Interviewer: The target is a bacterial transposase IS110-like N-terminal domain-containing protein, possibly just one domain of it: MNFGPVAGIDVSKSFSDMCILSPDNQIFAQTKIYHDSTSMKHAEALLKKAADAFGSRPAVVMEATSHYHLSLFQFFSDCGYDVLVVNPLQSSSMKDFSI

The starting binder is a nanobody, numbered sequentially along its chain: QVQLVESGGGLVQAGDSLRLSCAASGRTSSIIAMAWFRQAPGKEREFVAAILLIGGSTYYADSVRGRFTISKDNAKNTVNLRMNSLKSEDTAIYYCAASESFEGSGVGEPSSFDYWGQGTQVTVSS

Where is the site?

Designer: It spans the target's strand residues D10, D17 and F28 to K32, loop residues I27 and Y34, and helix residues H42, L46 and K49. All structures and binding effects here are computed, not measured. The starting nanobody has no reliable docked position.

Interviewer: What do I54Y in the binder's CDR2 and E103V in CDR3 do?

Designer: The mutant underperforms in silico. Neither it nor the start docks convincingly, so contacts cannot say why.

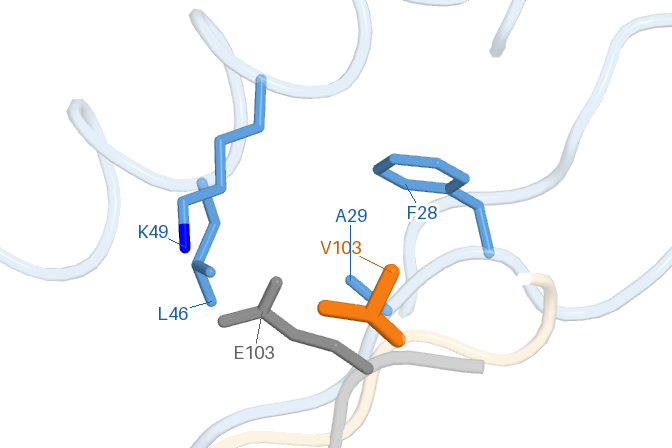
E103V near target F28, A29, L46 and K49, with the old side chain gray, the new one orange and target residues blue. The close-ups each come from a single predicted structure, whose polar contacts are dashed; a bond that most other predictions lack is treated as absent in the text.

Interviewer: And S101R with E103D, both in CDR3?

Designer: Predicted affinity falls, again without a trustworthy pose to interpret.

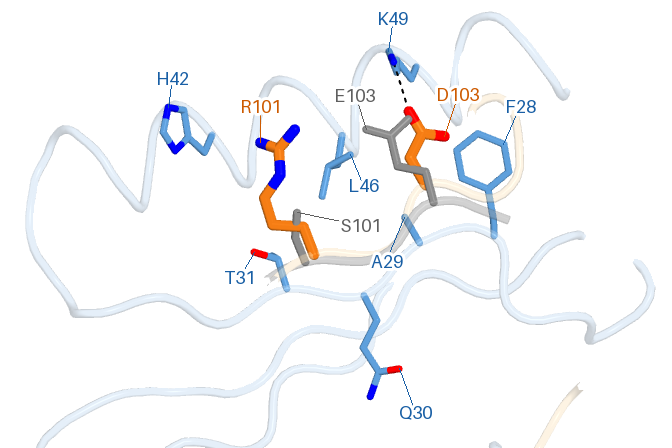
S101R and E103D near target T31, H42, L46 and K49.

Interviewer: What about S101T alone?

Designer: It is predicted to be beneficial and becomes the working design. A credible pose appears, with threonine hydrogen-bonding to target T31 and resting against H42 and L46. It keeps serine's hydroxyl and adds a methyl, which probably fits against the helix.

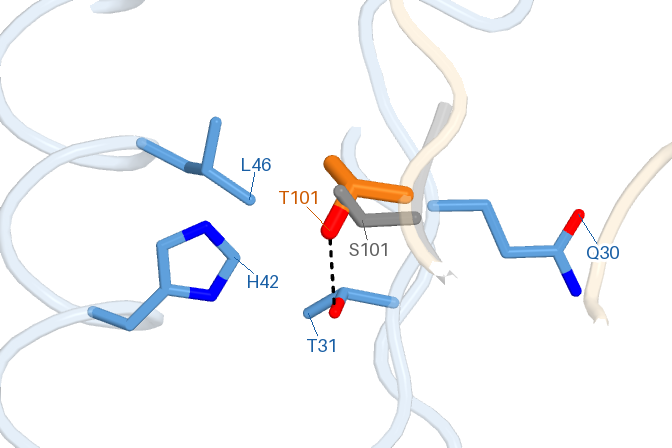
S101T near target Q30, T31, H42 and L46.

Interviewer: Next door, E100P?

Designer: That is predicted to be harmful. The glutamate only grazed target T31, yet the pose becomes uncertain. Proline may restrict the backbone unfavorably here.

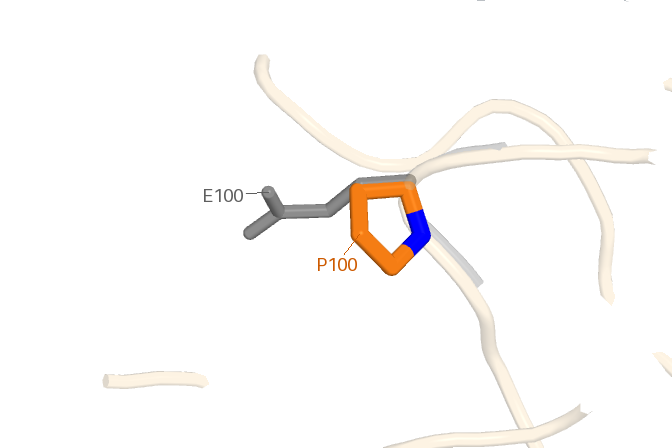
E100P, with no target residue close enough to draw.

Interviewer: How does S30Y in CDR1 fare with T101Y?

Designer: Predicted affinity falls sharply, and docking becomes unreliable. Binder S30 merely brushed target K32 and Y34, whereas T101 was tucked against the helix. A ring may not fit there, though either mutation could be responsible.

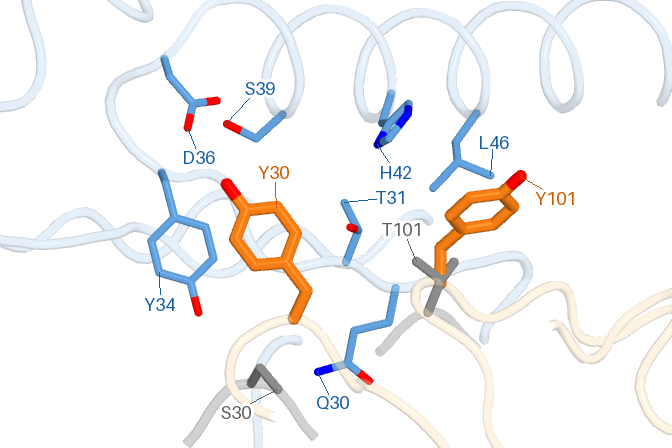
S30Y and T101Y near target T31, Y34, H42 and L46.

Interviewer: I32W in CDR1, with Y59F in CDR2?

Designer: The pair is predicted to be strongly deleterious, leaving no dependable pose. Binder I32 lay against target Q30, T31 and K32, where tryptophan may be too bulky. Y59, which loses its hydroxyl, only skimmed target I27.

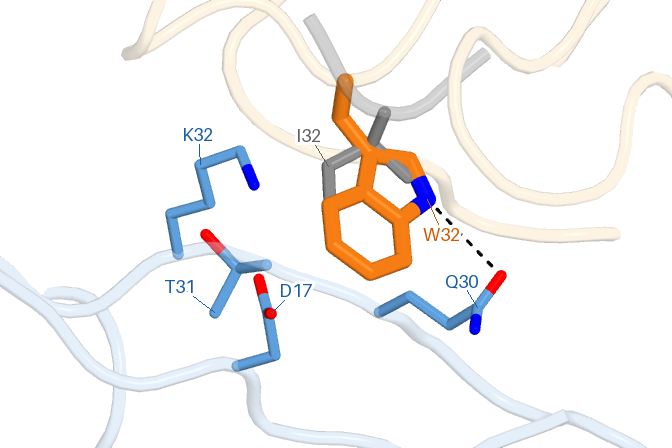
I32W near target D17, Q30, T31 and K32.

Interviewer: What of L52T and I54N in CDR2?

Designer: Predicted affinity is lower. L52 sat against target I27 and I54 against D17. Their polar replacements make only glancing contacts, threonine with target Q30 and asparagine with D17 and Q30, so lost packing is a likely cause.

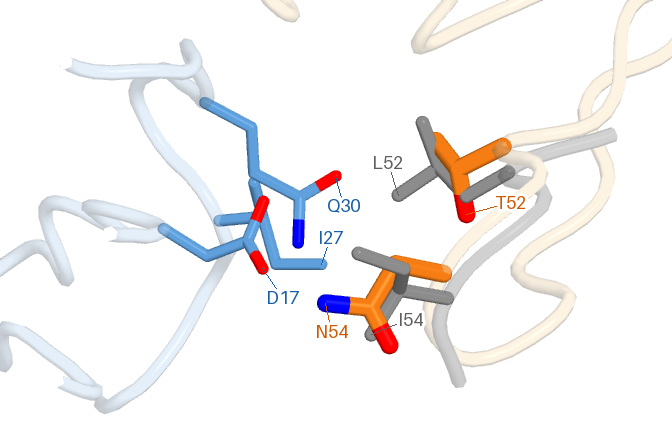
L52T and I54N near target D17, I27 and Q30.

Interviewer: And L52F with Y59R?

Designer: This mutant underperforms badly in silico and has no settled pose. Both original residues touched target I27, Y59 only lightly. A rigid ring or a charge may suit that hydrophobic spot poorly.

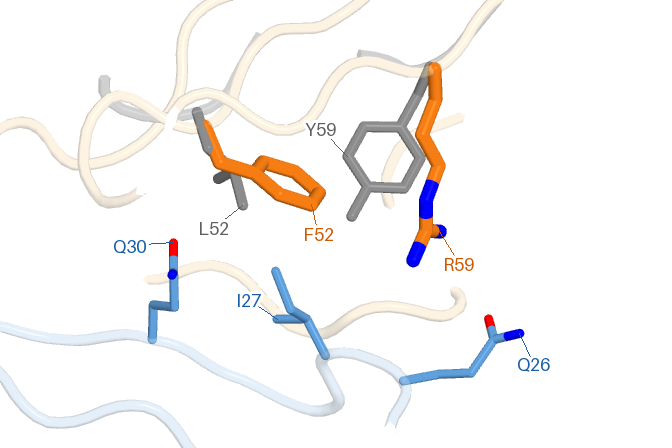
L52F and Y59R near target Q26, I27 and Q30.

Interviewer: How about I31V in CDR1 with T101S?

Designer: Predicted affinity drops, and the pose is again uncertain. Binder I31 hardly reached target K32, while T101 engaged T31, H42 and L46. Losing threonine's methyl is the likelier cause, since the start also had serine there.

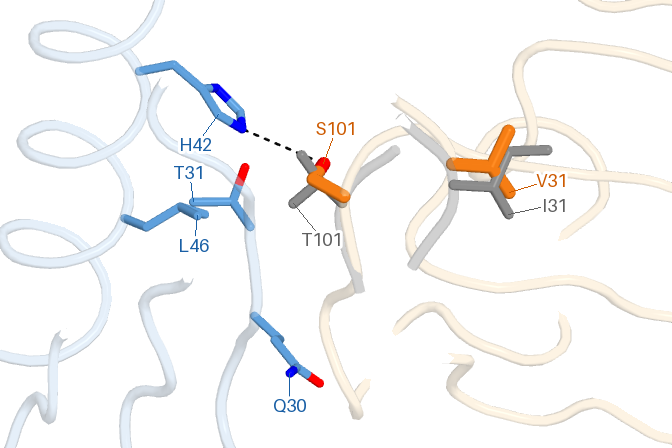
I31V and T101S near target T31, H42 and L46.

Interviewer: S30N with E103Q?

Designer: Together they are predicted to be very harmful, with no convincing pose. Binder S30 was peripheral, but E103 leaned on target L46 and formed a salt bridge with K49. Glutamine keeps the shape without the charge, which may explain the loss.

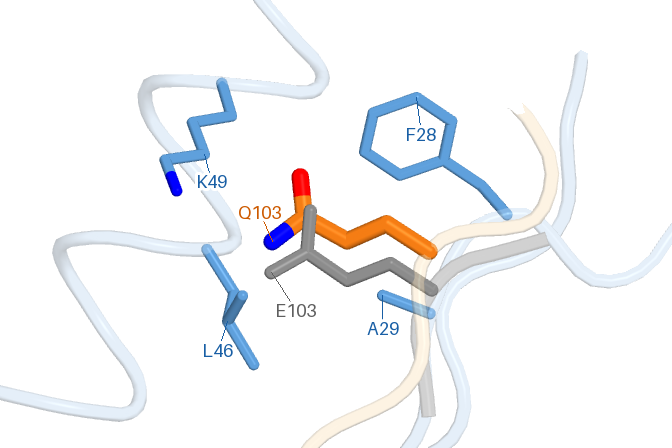
E103Q near target F28, A29, L46 and K49.

Interviewer: What happens with S30F and, in CDR2, S57Y?

Designer: Predicted affinity is far lower, and docking is unreliable. Binder S30 skimmed target K32 and Y34, and S57 skimmed I27. One or both positions may lack room for a ring.

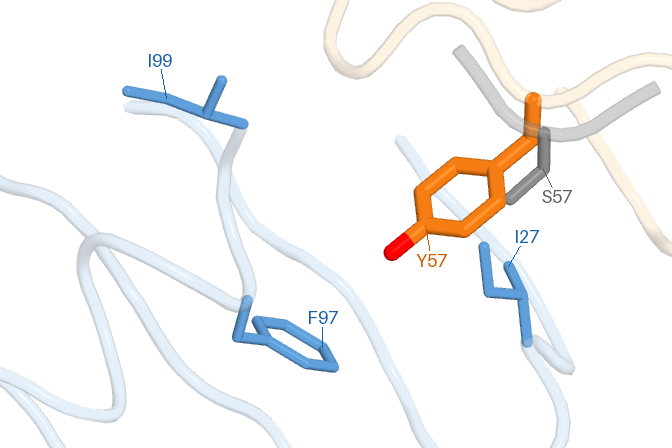
S57Y near target I27, F97 and I99.

Interviewer: Y59Q, with F102Y in CDR3?

Designer: The mutant underperforms in silico. Position 59 loses its faint contact with target I27. Tyrosine at 102, like phenylalanine, lies against I27 and makes a backbone hydrogen bond with target Q30. Such small differences don't clearly explain the result.

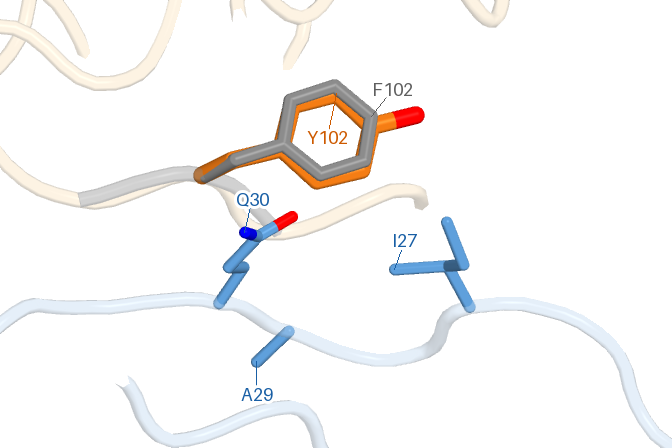
F102Y near target I27, A29 and Q30.

Interviewer: And S57N with G104L in CDR3?

Designer: Predicted affinity rises, and both join the working design. Asparagine sits against target I27, which serine only grazed. Leucine keeps glycine's backbone hydrogen bond to target F28 and adds a hydrophobic side chain against it. Either gain could account for the improvement.

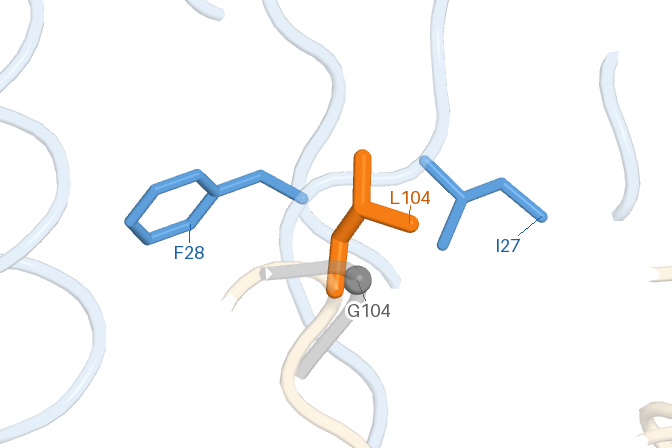
G104L near target I27 and F28.

Interviewer: What does E103Y do?

Designer: It is predicted to be highly deleterious. Tyrosine meets target A29, giving up the L46 contact and K49 salt bridge. Binder I54 also leaves target D17, and N57 leaves I27, suggesting that the whole nanobody shifts.

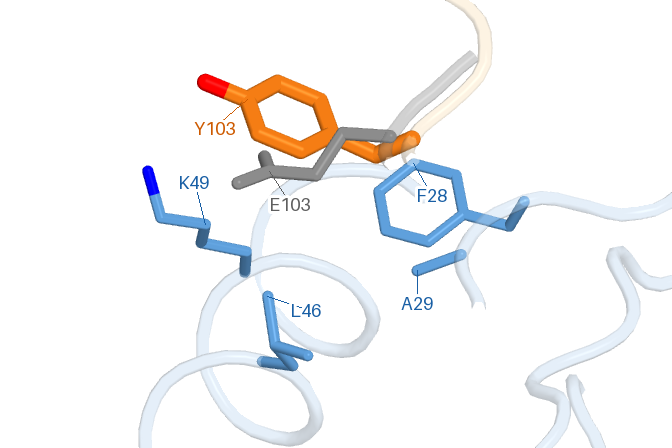
E103Y near target F28, A29, L46 and K49.

Interviewer: S30T with I54K?

Designer: These are predicted to be helpful, and both are carried forward. Threonine brushes target K32 and Y34 just as serine did. Lysine retains isoleucine's contact with target D17 and adds a salt bridge to D10. That charge pairing probably matters most, though it isn't isolated.

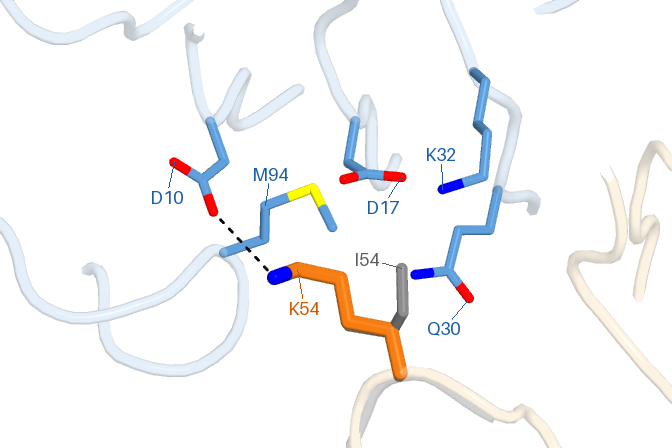
I54K near target D10, D17, Q30 and K32.

Interviewer: And E103Y on this working design?

Designer: Predicted affinity falls steeply. The ring lies against target F28 and K49, but that apparently cannot make up for the lost salt bridge and L46 contact.

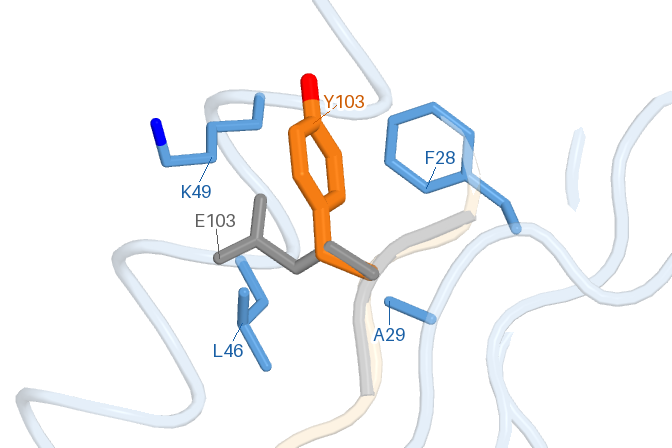
E103Y beside target F28, A29, L46 and K49.

Interviewer: What about S99A in CDR3?

Designer: It is predicted to be neutral and is not kept. Neither residue makes lasting contact with the target.

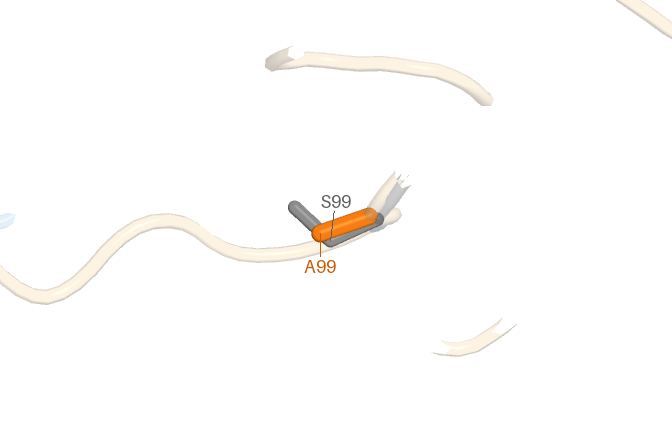
S99A, with no target residue near enough to show.

Interviewer: G55V in CDR2, with T101S?

Designer: Predicted affinity is lower. Valine reaches target I27, where glycine had no consistent contact. Serine hydrogen-bonds to target H42 and the Q30 backbone, but loses threonine's bond to T31 and its packing against H42 and L46. That packing may matter more, though valine could also carry a cost.

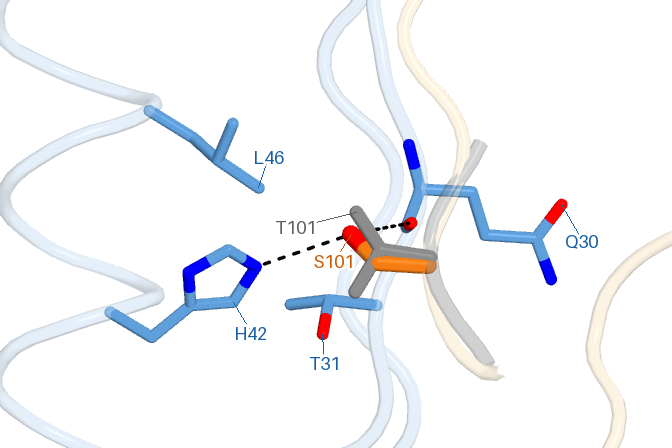
T101S near target Q30, T31, H42 and L46.

Interviewer: And E103Y with S105P in CDR3?

Designer: This mutant outperforms the working design in silico and replaces it. Tyrosine gives up the salt bridge but now contacts target F28, L46 and K49 together. Proline rests on F28, where serine had no stable contact. Since E103Y alone is predicted to be very harmful on the same background, proline makes the difference, perhaps by shaping the loop to seat the ring. S105P alone is untested.

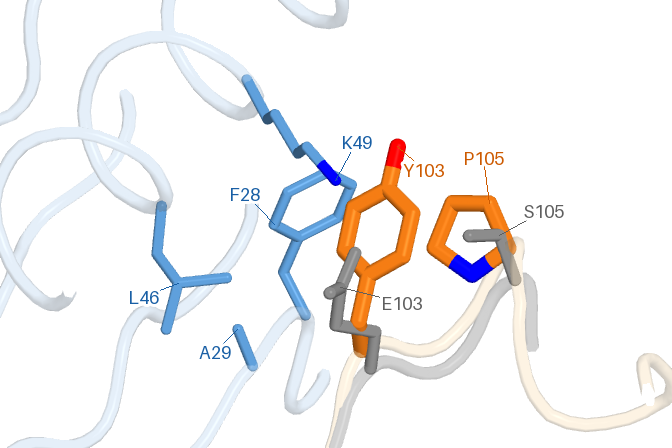
E103Y and S105P near target F28, A29, L46 and K49.

Interviewer: Which design is best overall?

Designer: The one carrying S30T, I54K, S57N, S101T, E103Y, G104L and S105P, with a confidently modelled interface and much higher predicted affinity than the start: QVQLVESGGGLVQAGDSLRLSCAASGRTSTIIAMAWFRQAPGKEREFVAAILLKGGNTYYADSVRGRFTISKDNAKNTVNLRMNSLKSEDTAIYYCAASETFYLPGVGEPSSFDYWGQGTQVTVSS

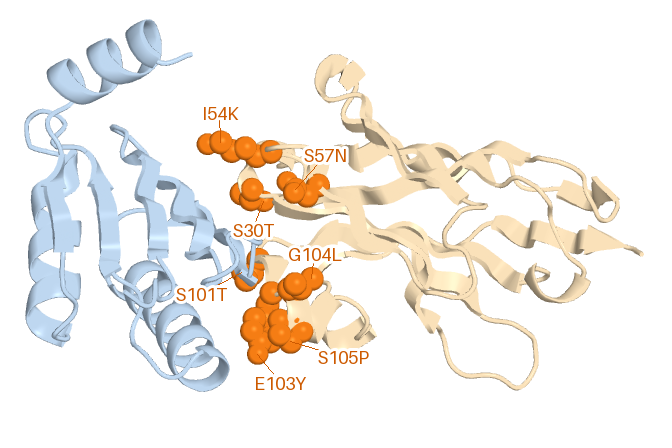
The final complex, with the target pale blue, the binder pale orange and side chains that differ from the start as orange spheres.

Interviewer: So what does this target want from a binder?

Designer: The predictions favor a CDR3 that pairs with the target's strand, through backbone hydrogen bonds from binder F102 to Q30 and L104 to F28. F102 also covers target I27 and A29, while Y103, L104 and P105 gather around F28. Position 101 suits threonine, small enough to nestle against target H42 and L46, and finally hydrogen-bonding to H42. Position 103 suits glutamate opposite target K49, or tyrosine when proline occupies 105.

Outside CDR3, they favor lysine at 54, which ends up bridging target D10 and D17, medium-sized L52 and N57 against target I27, and isoleucine at 32 along target Q30 to K32.

They disfavor proline at 100 and tyrosine at 103 without P105. Serine at 101 and aromatic rings at 30, 32, 52, 57 or 101 also look best avoided, although the evidence against those rings comes only from paired mutations.